Student: The target is a CBS domain-containing protein from a Candidatus Bathyarchaeota archaeon.

Target sequence: MEIRKIMVKKVKTVPMDTSVQKAVKIMNKNRINCLVVTYDERIAGIITERDLLERVLEKGKDPKETAVSEIMTRQVLVGKPTMELVEASKFMFEKKVKKLPIMEKNRLVGIVTLTDIARATCVDEETMKLIKQLSNMHTV

Starting antibody Fv, numbered sequentially along each chain: VH: EVQLVESGGGLVQPGGSLRLSCAASGFTISNYVIHWVRQAPGKGLEWVASINLGFGKIYYADSVKGRFTISADTSKNTAYLQMNSLRAEDTAVYYCAREDPDLFPFPFAYWGQGTLVTVSS VL: DIQMTQSPSSLSASVGDRVTITCRASQSIYNYLAWYQQKPGKAPKLLIYSASTLQSGVPSRFSGSRSGTDFTLTISSLQPEDFATYYCQQLKSAYSITFGQGTKVEIK

Modelled complex:
Amino acid sequence: MEIRKIMVKKVKTVPMDTSVQKAVKIMNKNRINCLVVTYDERIAGIITERDLLERVLEKGKDPKETAVSEIMTRQVLVGKPTMELVEASKFMFEKKVKKLPIMEKNRLVGIVTLTDIARATCVDEETMKLIKQLSNMHTV
Amino acid sequence: EVQLVESGGGLVQPGGSLRLSCAASGFTISNYVIHWVRQAPGKGLEWVASINLGFGKIYYADSVKGRFTISADTSKNTAYLQMNSLRAEDTAVYYCAREDPDLFPFPFAYWGQGTLVTVSS
Amino acid sequence: DIQMTQSPSSLSASVGDRVTITCRASQSIYNYLAWYQQKPGKAPKLLIYSASTLQSGVPSRFSGSRSGTDFTLTISSLQPEDFATYYCQQLKSAYSITFGQGTKVEIK
């Protein structure tokens, strides 16, 4: 089964100088829990609701004066929609990434998490160990 | 091995034109961003222009807009800087540089040896 | 345009000295700053990116830091091969890239 079958296709990007306030408005308008951050249309990182809690709210930063690039998880690794689910899981575990943007011909076509892969498959014990390890990773 | 080799520098009169070449090897330029950076004798570095072939993006420093044109020929794996209406202040060593896409915010990790352009009467 | 002001413009130091070079941005550039070393007649060499991350193959005596719009390159114990000119570079956006004017480190 290819990643294309299970990836979240409702994905949005923002330039890296976008304010946190504008990013939150985009997330709310589109009812999404993460954004892909770009530098000149190239993938530069990812921001999540958790990043907003930990790196903006907890730190007392002003959302109007803080750019998404200051608080994003730096993540330039991408996958292809033709990757198999197990292949993608192994790649994400080995590279210690929780979310993987999916690119096709220089276009962002989706995003996938290890949780999404687990729900889509009859998960064996080895894959569940990988997911559990990644779920316990702390991004700083 | 990643290499960048500039050529086409030389002596030119004010108001003249010159085309610099940046021949790339060890990588395919259509997958990367190429920059031109110049350095006047005894002076610092000045970014001149960038080309991102994959996304069709081209940028120029204000000092060269309208006079310089950055381009590339992917069949020759070569980037170019066409310099028109040259002025004495354009006298410099011209470097081409490539980003490292695995590093953020895409620093200039690879540089050529440079080619000297002298604009003088 | 974002101006990058380096200080000092030159300095003299002895082998073994601790050397500090600063670069000030005219506005916030976050951590989008790189440091380069250039020896006479040579192209620049990348030392540090993201303000503080050391490039592969660069000796650990080099380090970088940020405080607001002030950026610092430190050489903890100067070596003979470290006599060069150092440039900071801001990379806040792809359409506006600026270098500092350089700091020449000379042998005392």

All structures and binding effects here are computed, not measured.

The first mutant is light-chain A94L. The alanine touches target Y39 and D40, and its backbone hydrogen-bonds to Y39. What happens?

Tutor: It comes out behind the starting design, our reference, in the prediction. No reliable pose emerges, so crowding by the larger leucine is only a guess.

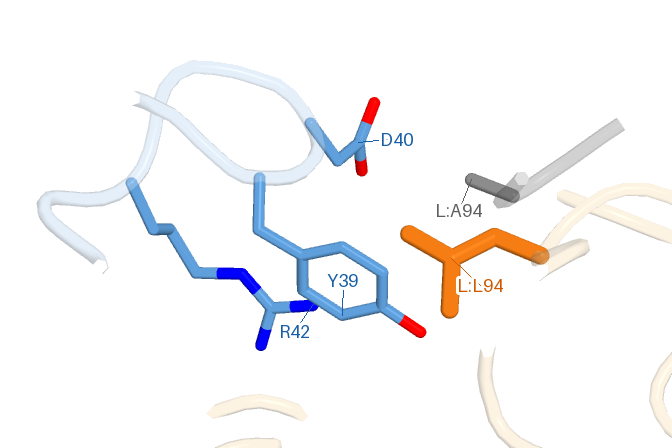
Light-chain A94L near target Y39, D40 and R42, with the old side chain gray, the new one orange and target residues blue. Here and below, any dashes link polar atoms that lie close in one sampled model; the description keeps to bonds found in a majority of the models.

Student: Heavy-chain F106 lies against target Y39 and R42. What about F106D?

Tutor: Predicted affinity is far lower, and the pose is uncertain. Aspartate could in principle pair with arginine, but it probably cannot replace the ring's broad packing surface.

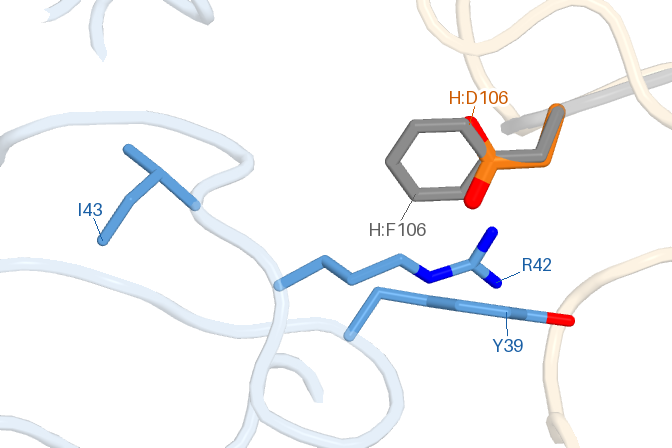
Heavy-chain F106D, overlaid on the reference pose, with target Y39, R42 and I43.

Student: And heavy-chain F104Q? That phenylalanine contacts target M16, A44, M72 and R74.

Tutor: The prediction is about level, so the reference stays. Glutamine still touches target M72 and R74 and hydrogen-bonds to the A44 backbone, perhaps offsetting lost hydrophobic contact.

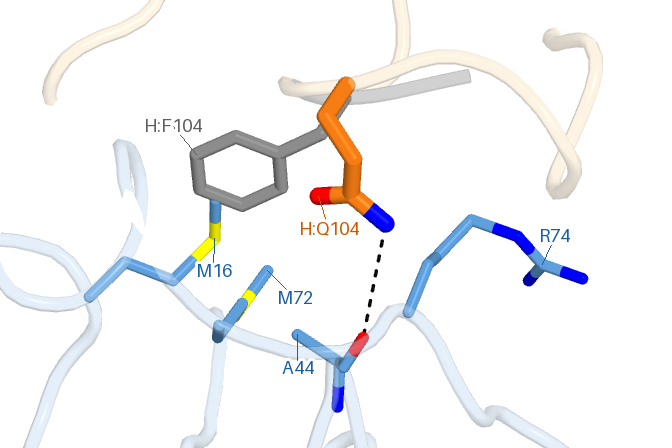
Heavy-chain F104Q with target M16, A44, M72 and R74, the old binder overlaid on the new pose.

Student: Heavy-chain E99 forms a salt bridge with target R42. How does E99L fare?

Tutor: It is expected to reduce affinity sharply. There is no dependable pose, but leucine cannot form that bridge, which suggests the arginine needs its acidic partner.

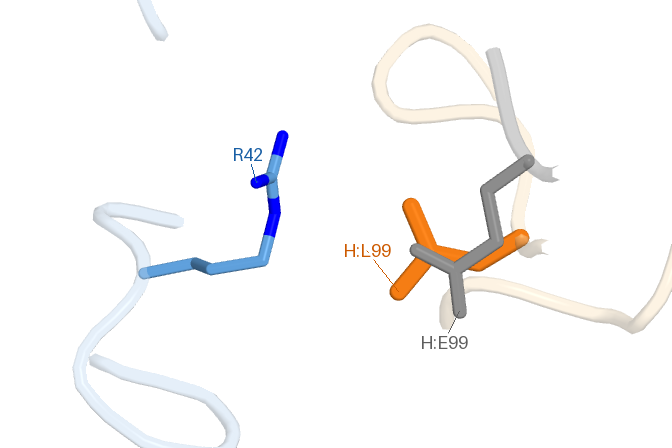
Heavy-chain E99L beside target R42.

Student: What about heavy-chain V33L with light-chain S93D? The valine only grazes target R42, and the serine target Y39.

Tutor: This mutant is far inferior by the score and cannot be placed reliably. Either added bulk or added charge might be responsible.

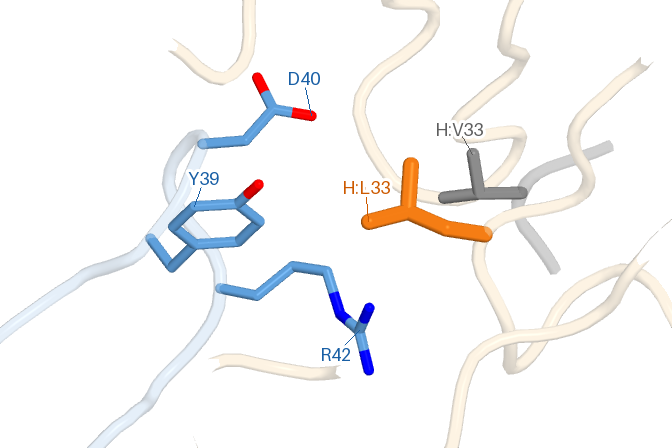
Heavy-chain V33L near target Y39, D40 and R42.

Student: Heavy-chain F55, in CDR-H2, rests against target E41, R42 and N106. What does F55Y do?

Tutor: It comes out ahead in the prediction and becomes the reference. Tyrosine keeps the contacts with target R42 and N106 but loses E41. Its hydroxyl may suit these polar surroundings, though the contacts don't explain the gain.

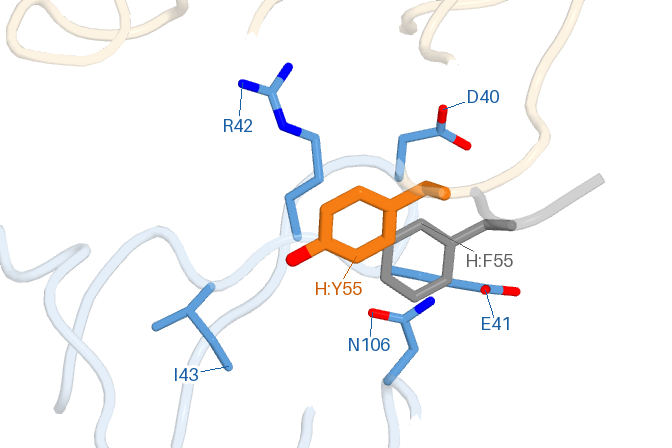
Heavy-chain F55Y with target E41, R42 and N106.

Student: What if that tyrosine, touching target R42 and N106, gives way to leucine in heavy-chain Y55L?

Tutor: Predicted affinity is about the same, and tyrosine stays. Leucine reaches both residues plus target E41, so an aromatic ring seems optional here.

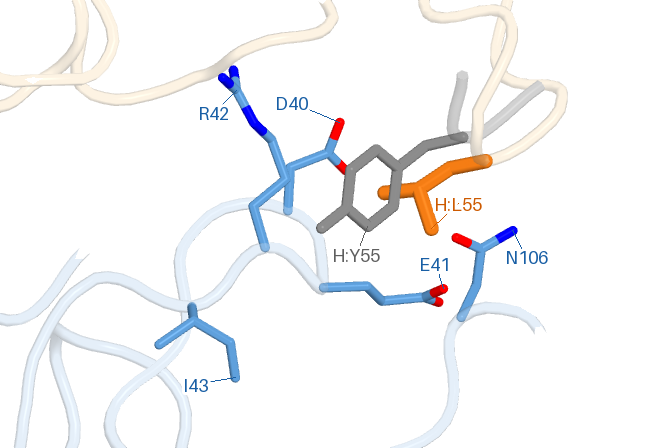
Heavy-chain Y55L with target E41, R42 and N106.

Student: Next come light-chain N31D and Y95S. Neither original residue consistently touches the target. What is the result?

Tutor: Predicted affinity is higher, and both replacements enter the reference. Light-chain D31 forms a salt bridge with target R74, while S95 makes no lasting contact. Heavy-chain V33 also gains contact with target R42, and heavy-chain Y55 and K57 with target E41. The bridge is a plausible cause, but neither replacement is tested alone.

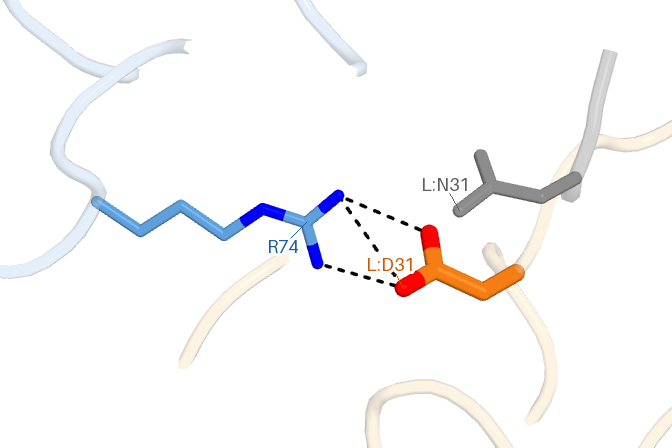
Light-chain N31D beside target R74.

Student: Heavy-chain D102 just brushes target Q75. Does D102E matter?

Tutor: The score is essentially unchanged, as is the reference. Glutamate keeps the charge and finds no steady partner.

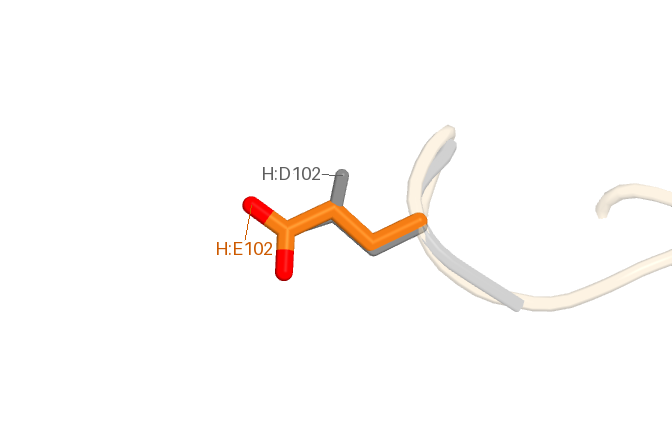
Heavy-chain D102E, with no target residue close enough to draw.

Student: Suppose heavy-chain D102E comes with light-chain Y32L. That tyrosine touches target M16 and hydrogen-bonds to S69.

Tutor: The pair is superior by the score, and both are carried forward. Leucine keeps the contact with target M16 without the hydrogen bond, and the glutamate remains unpaired. Heavy-chain F104 gains contact with target Y39, while heavy-chain V33 loses target R42. Since D102E alone is neutral, Y32L probably drives the gain, perhaps by fitting the nonpolar methionine better.

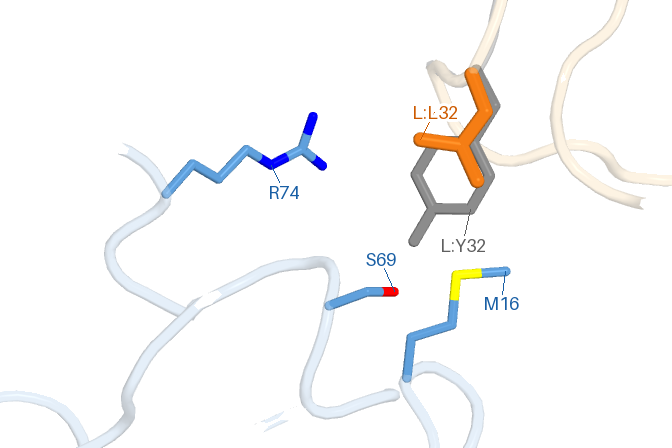
Light-chain Y32L with target M16, S69 and R74.

Student: How about heavy-chain N31D plus F106Y? The asparagine skims target K105 and N106, and the phenylalanine lies against target Y39 and R42.

Tutor: They come out about even with the reference in the prediction and are not kept. Tyrosine preserves the ring contacts and hydrogen-bonds to the backbone of target I43, while the aspartate has no stable contact. Light-chain R66 gains a salt bridge with target E70, but hydrogen bonds to target E41 and Y39 disappear, so the changes may cancel.

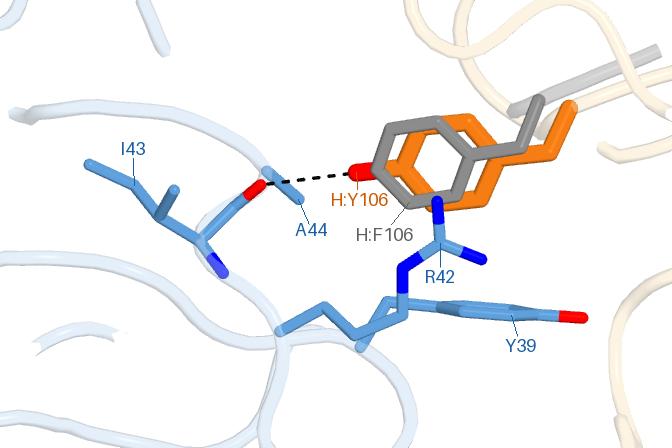
Heavy-chain F106Y with target Y39, R42, I43 and A44.

Student: Heavy-chain F104 now contacts target Y39, A44, M72 and R74, while light-chain S93 hardly reaches Y39. What do F104L and S93T do together?

Tutor: Predicted affinity holds about steady, and the reference stands. Leucine retains target A44 and R74, and threonine stays peripheral. A smaller side chain again seems tolerable at heavy-chain 104.

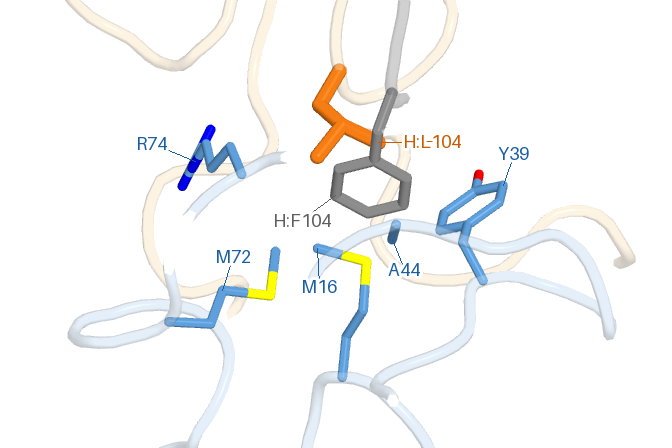
Heavy-chain F104L with target Y39, A44, M72 and R74.

Student: And heavy-chain F106P with light-chain L91Y? The phenylalanine meets target Y39 and R42, and the leucine's backbone hydrogen-bonds to Y39.

Tutor: This mutant falls far behind in the prediction. The backbone bond survives, but proline touches only target Y39, and neighboring contacts shift. Losing the ring against target R42 or reshaping CDR-H3 could explain it, though the bulkier tyrosine may contribute.

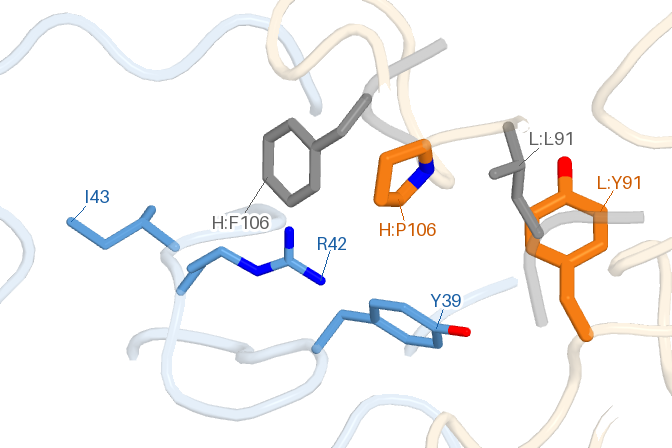
Heavy-chain F106P and light-chain L91Y with target Y39, R42 and I43.

Student: What does heavy-chain Y55L do in the current reference? Here the tyrosine contacts target E41, R42 and R107 and hydrogen-bonds to the E41 and L108 backbones.

Tutor: It roughly ties by the score, so tyrosine remains. Leucine touches target E41, N106 and R107 without those hydrogen bonds, suggesting they add little overall.

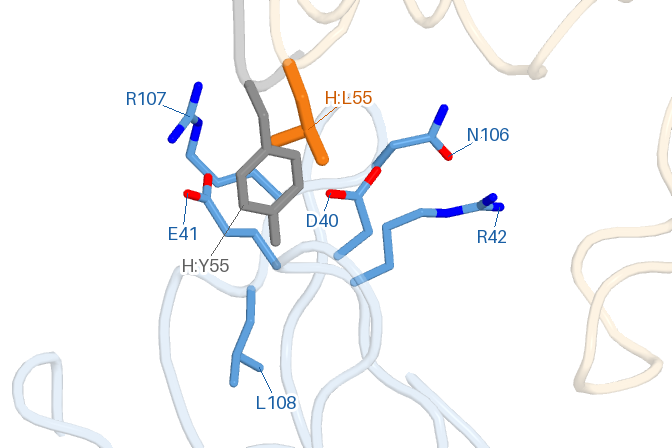
Heavy-chain Y55L with target E41, R42, N106, R107 and L108.

Student: The backbone of heavy-chain G54 hydrogen-bonds to target R107. What about G54K?

Tutor: That replacement is expected to enhance affinity and joins the reference. The backbone bond now goes to target N106, which lysine also rests against, and heavy-chain F106 gains contact with target V76. No salt bridge to the lysine appears, so added packing is a likelier reason than charge.

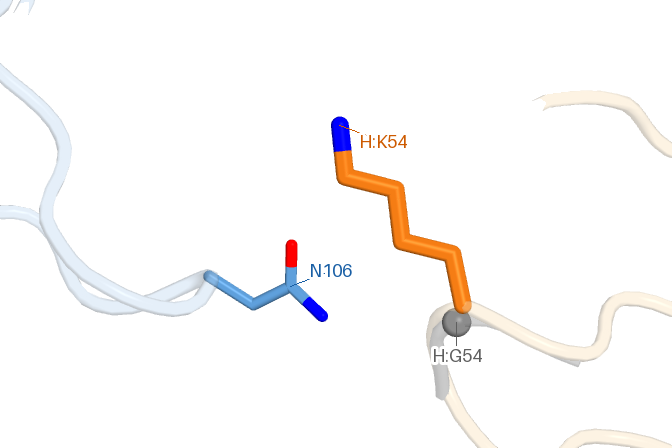
Heavy-chain G54K beside target N106, the old binder overlaid on the new pose.

Student: How do heavy-chain K54R and F104W fare? The lysine engages target N106, and the phenylalanine target Y39, A44, M72 and R74.

Tutor: Predicted affinity is lower, so neither is kept. Arginine holds the backbone bond to target N106 but loses the packing. Tryptophan adds target M16 to the existing contacts, while heavy-chain Y55 loses target E41. Lost packing or excess bulk could be the cause, and the two replacements cannot be separated.

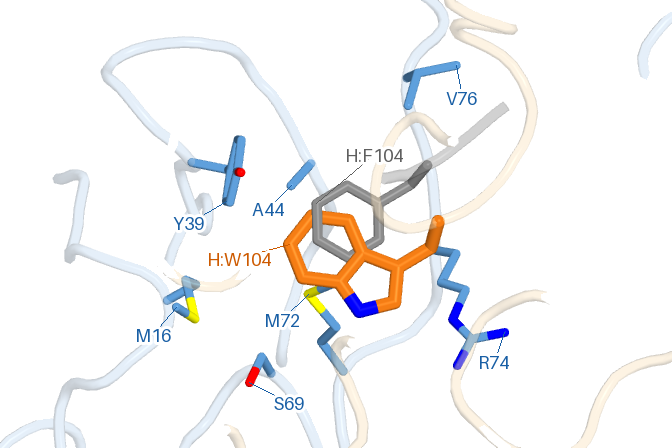
Heavy-chain F104W with target M16, Y39, A44, M72 and R74.

Student: Heavy-chain F106 now touches target Y39, R42 and V76. What happens with F106Q?

Tutor: It is far inferior by the score. Glutamine hydrogen-bonds to target R42 but gives up the ring's packing, apparently a poor exchange.

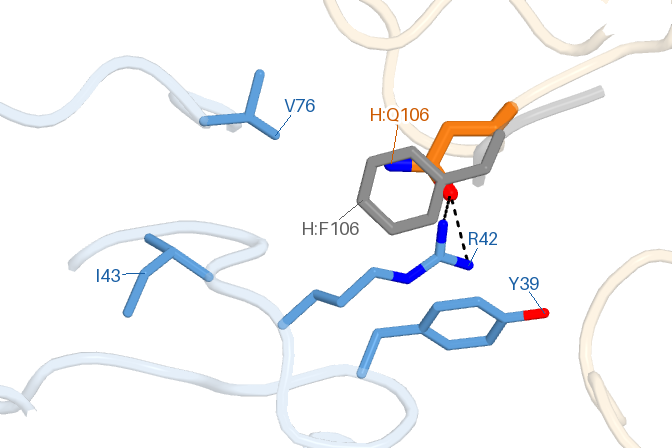
Heavy-chain F106Q with target Y39, R42, I43 and V76.

Student: Which design is best overall?

Tutor: The one carrying heavy-chain G54K, F55Y and D102E with light-chain N31D, Y32L and Y95S. It comes out far ahead of the start in the prediction, and its interface is modelled with confidence.

Its sequence is: VH: EVQLVESGGGLVQPGGSLRLSCAASGFTISNYVIHWVRQAPGKGLEWVASINLKYGKIYYADSVKGRFTISADTSKNTAYLQMNSLRAEDTAVYYCAREDPELFPFPFAYWGQGTLVTVSS VL: DIQMTQSPSSLSASVGDRVTITCRASQSIYDLLAWYQQKPGKAPKLLIYSASTLQSGVPSRFSGSRSGTDFTLTISSLQPEDFATYYCQQLKSASSITFGQGTKVEIK

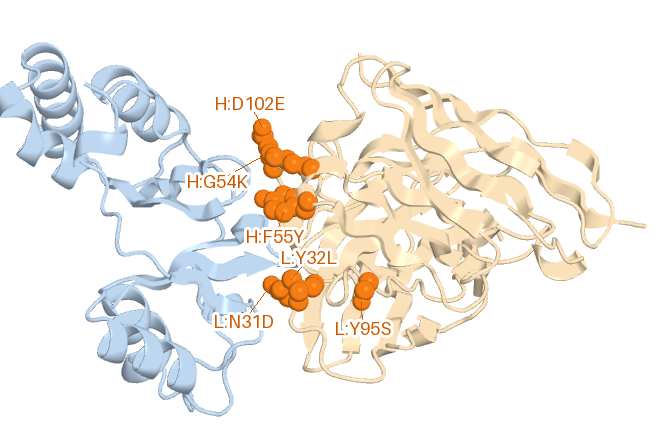
The whole final complex, with the target pale blue, the binder pale orange and side chains that differ from the start as orange spheres.

Student: What does this target want from a binder?

Tutor: Above all, the predictions favor an aromatic ring at heavy-chain 106 against target Y39 and R42, and an acid at heavy-chain 99 paired with R42. Heavy-chain K57 and Y59 engage the target's acidic D40 and E41 patch, though neither is varied.

Around that core, they favor lysine at heavy-chain 54 against target N106, and tyrosine or leucine at heavy-chain 55. On evidence from paired replacements, they also favor aspartate at light-chain 31 facing target R74 and leucine at light-chain 32 against target M16. Heavy-chain 104 appears more tolerant, accepting phenylalanine, glutamine or leucine.

They argue against removing the ring at heavy-chain 106 or the charge at heavy-chain 99, and against enlarging light-chain A94 to leucine. Heavy-chain V33L, K54R and F104W and light-chain L91Y and S93D also warrant caution, although each falls behind only as part of a pair.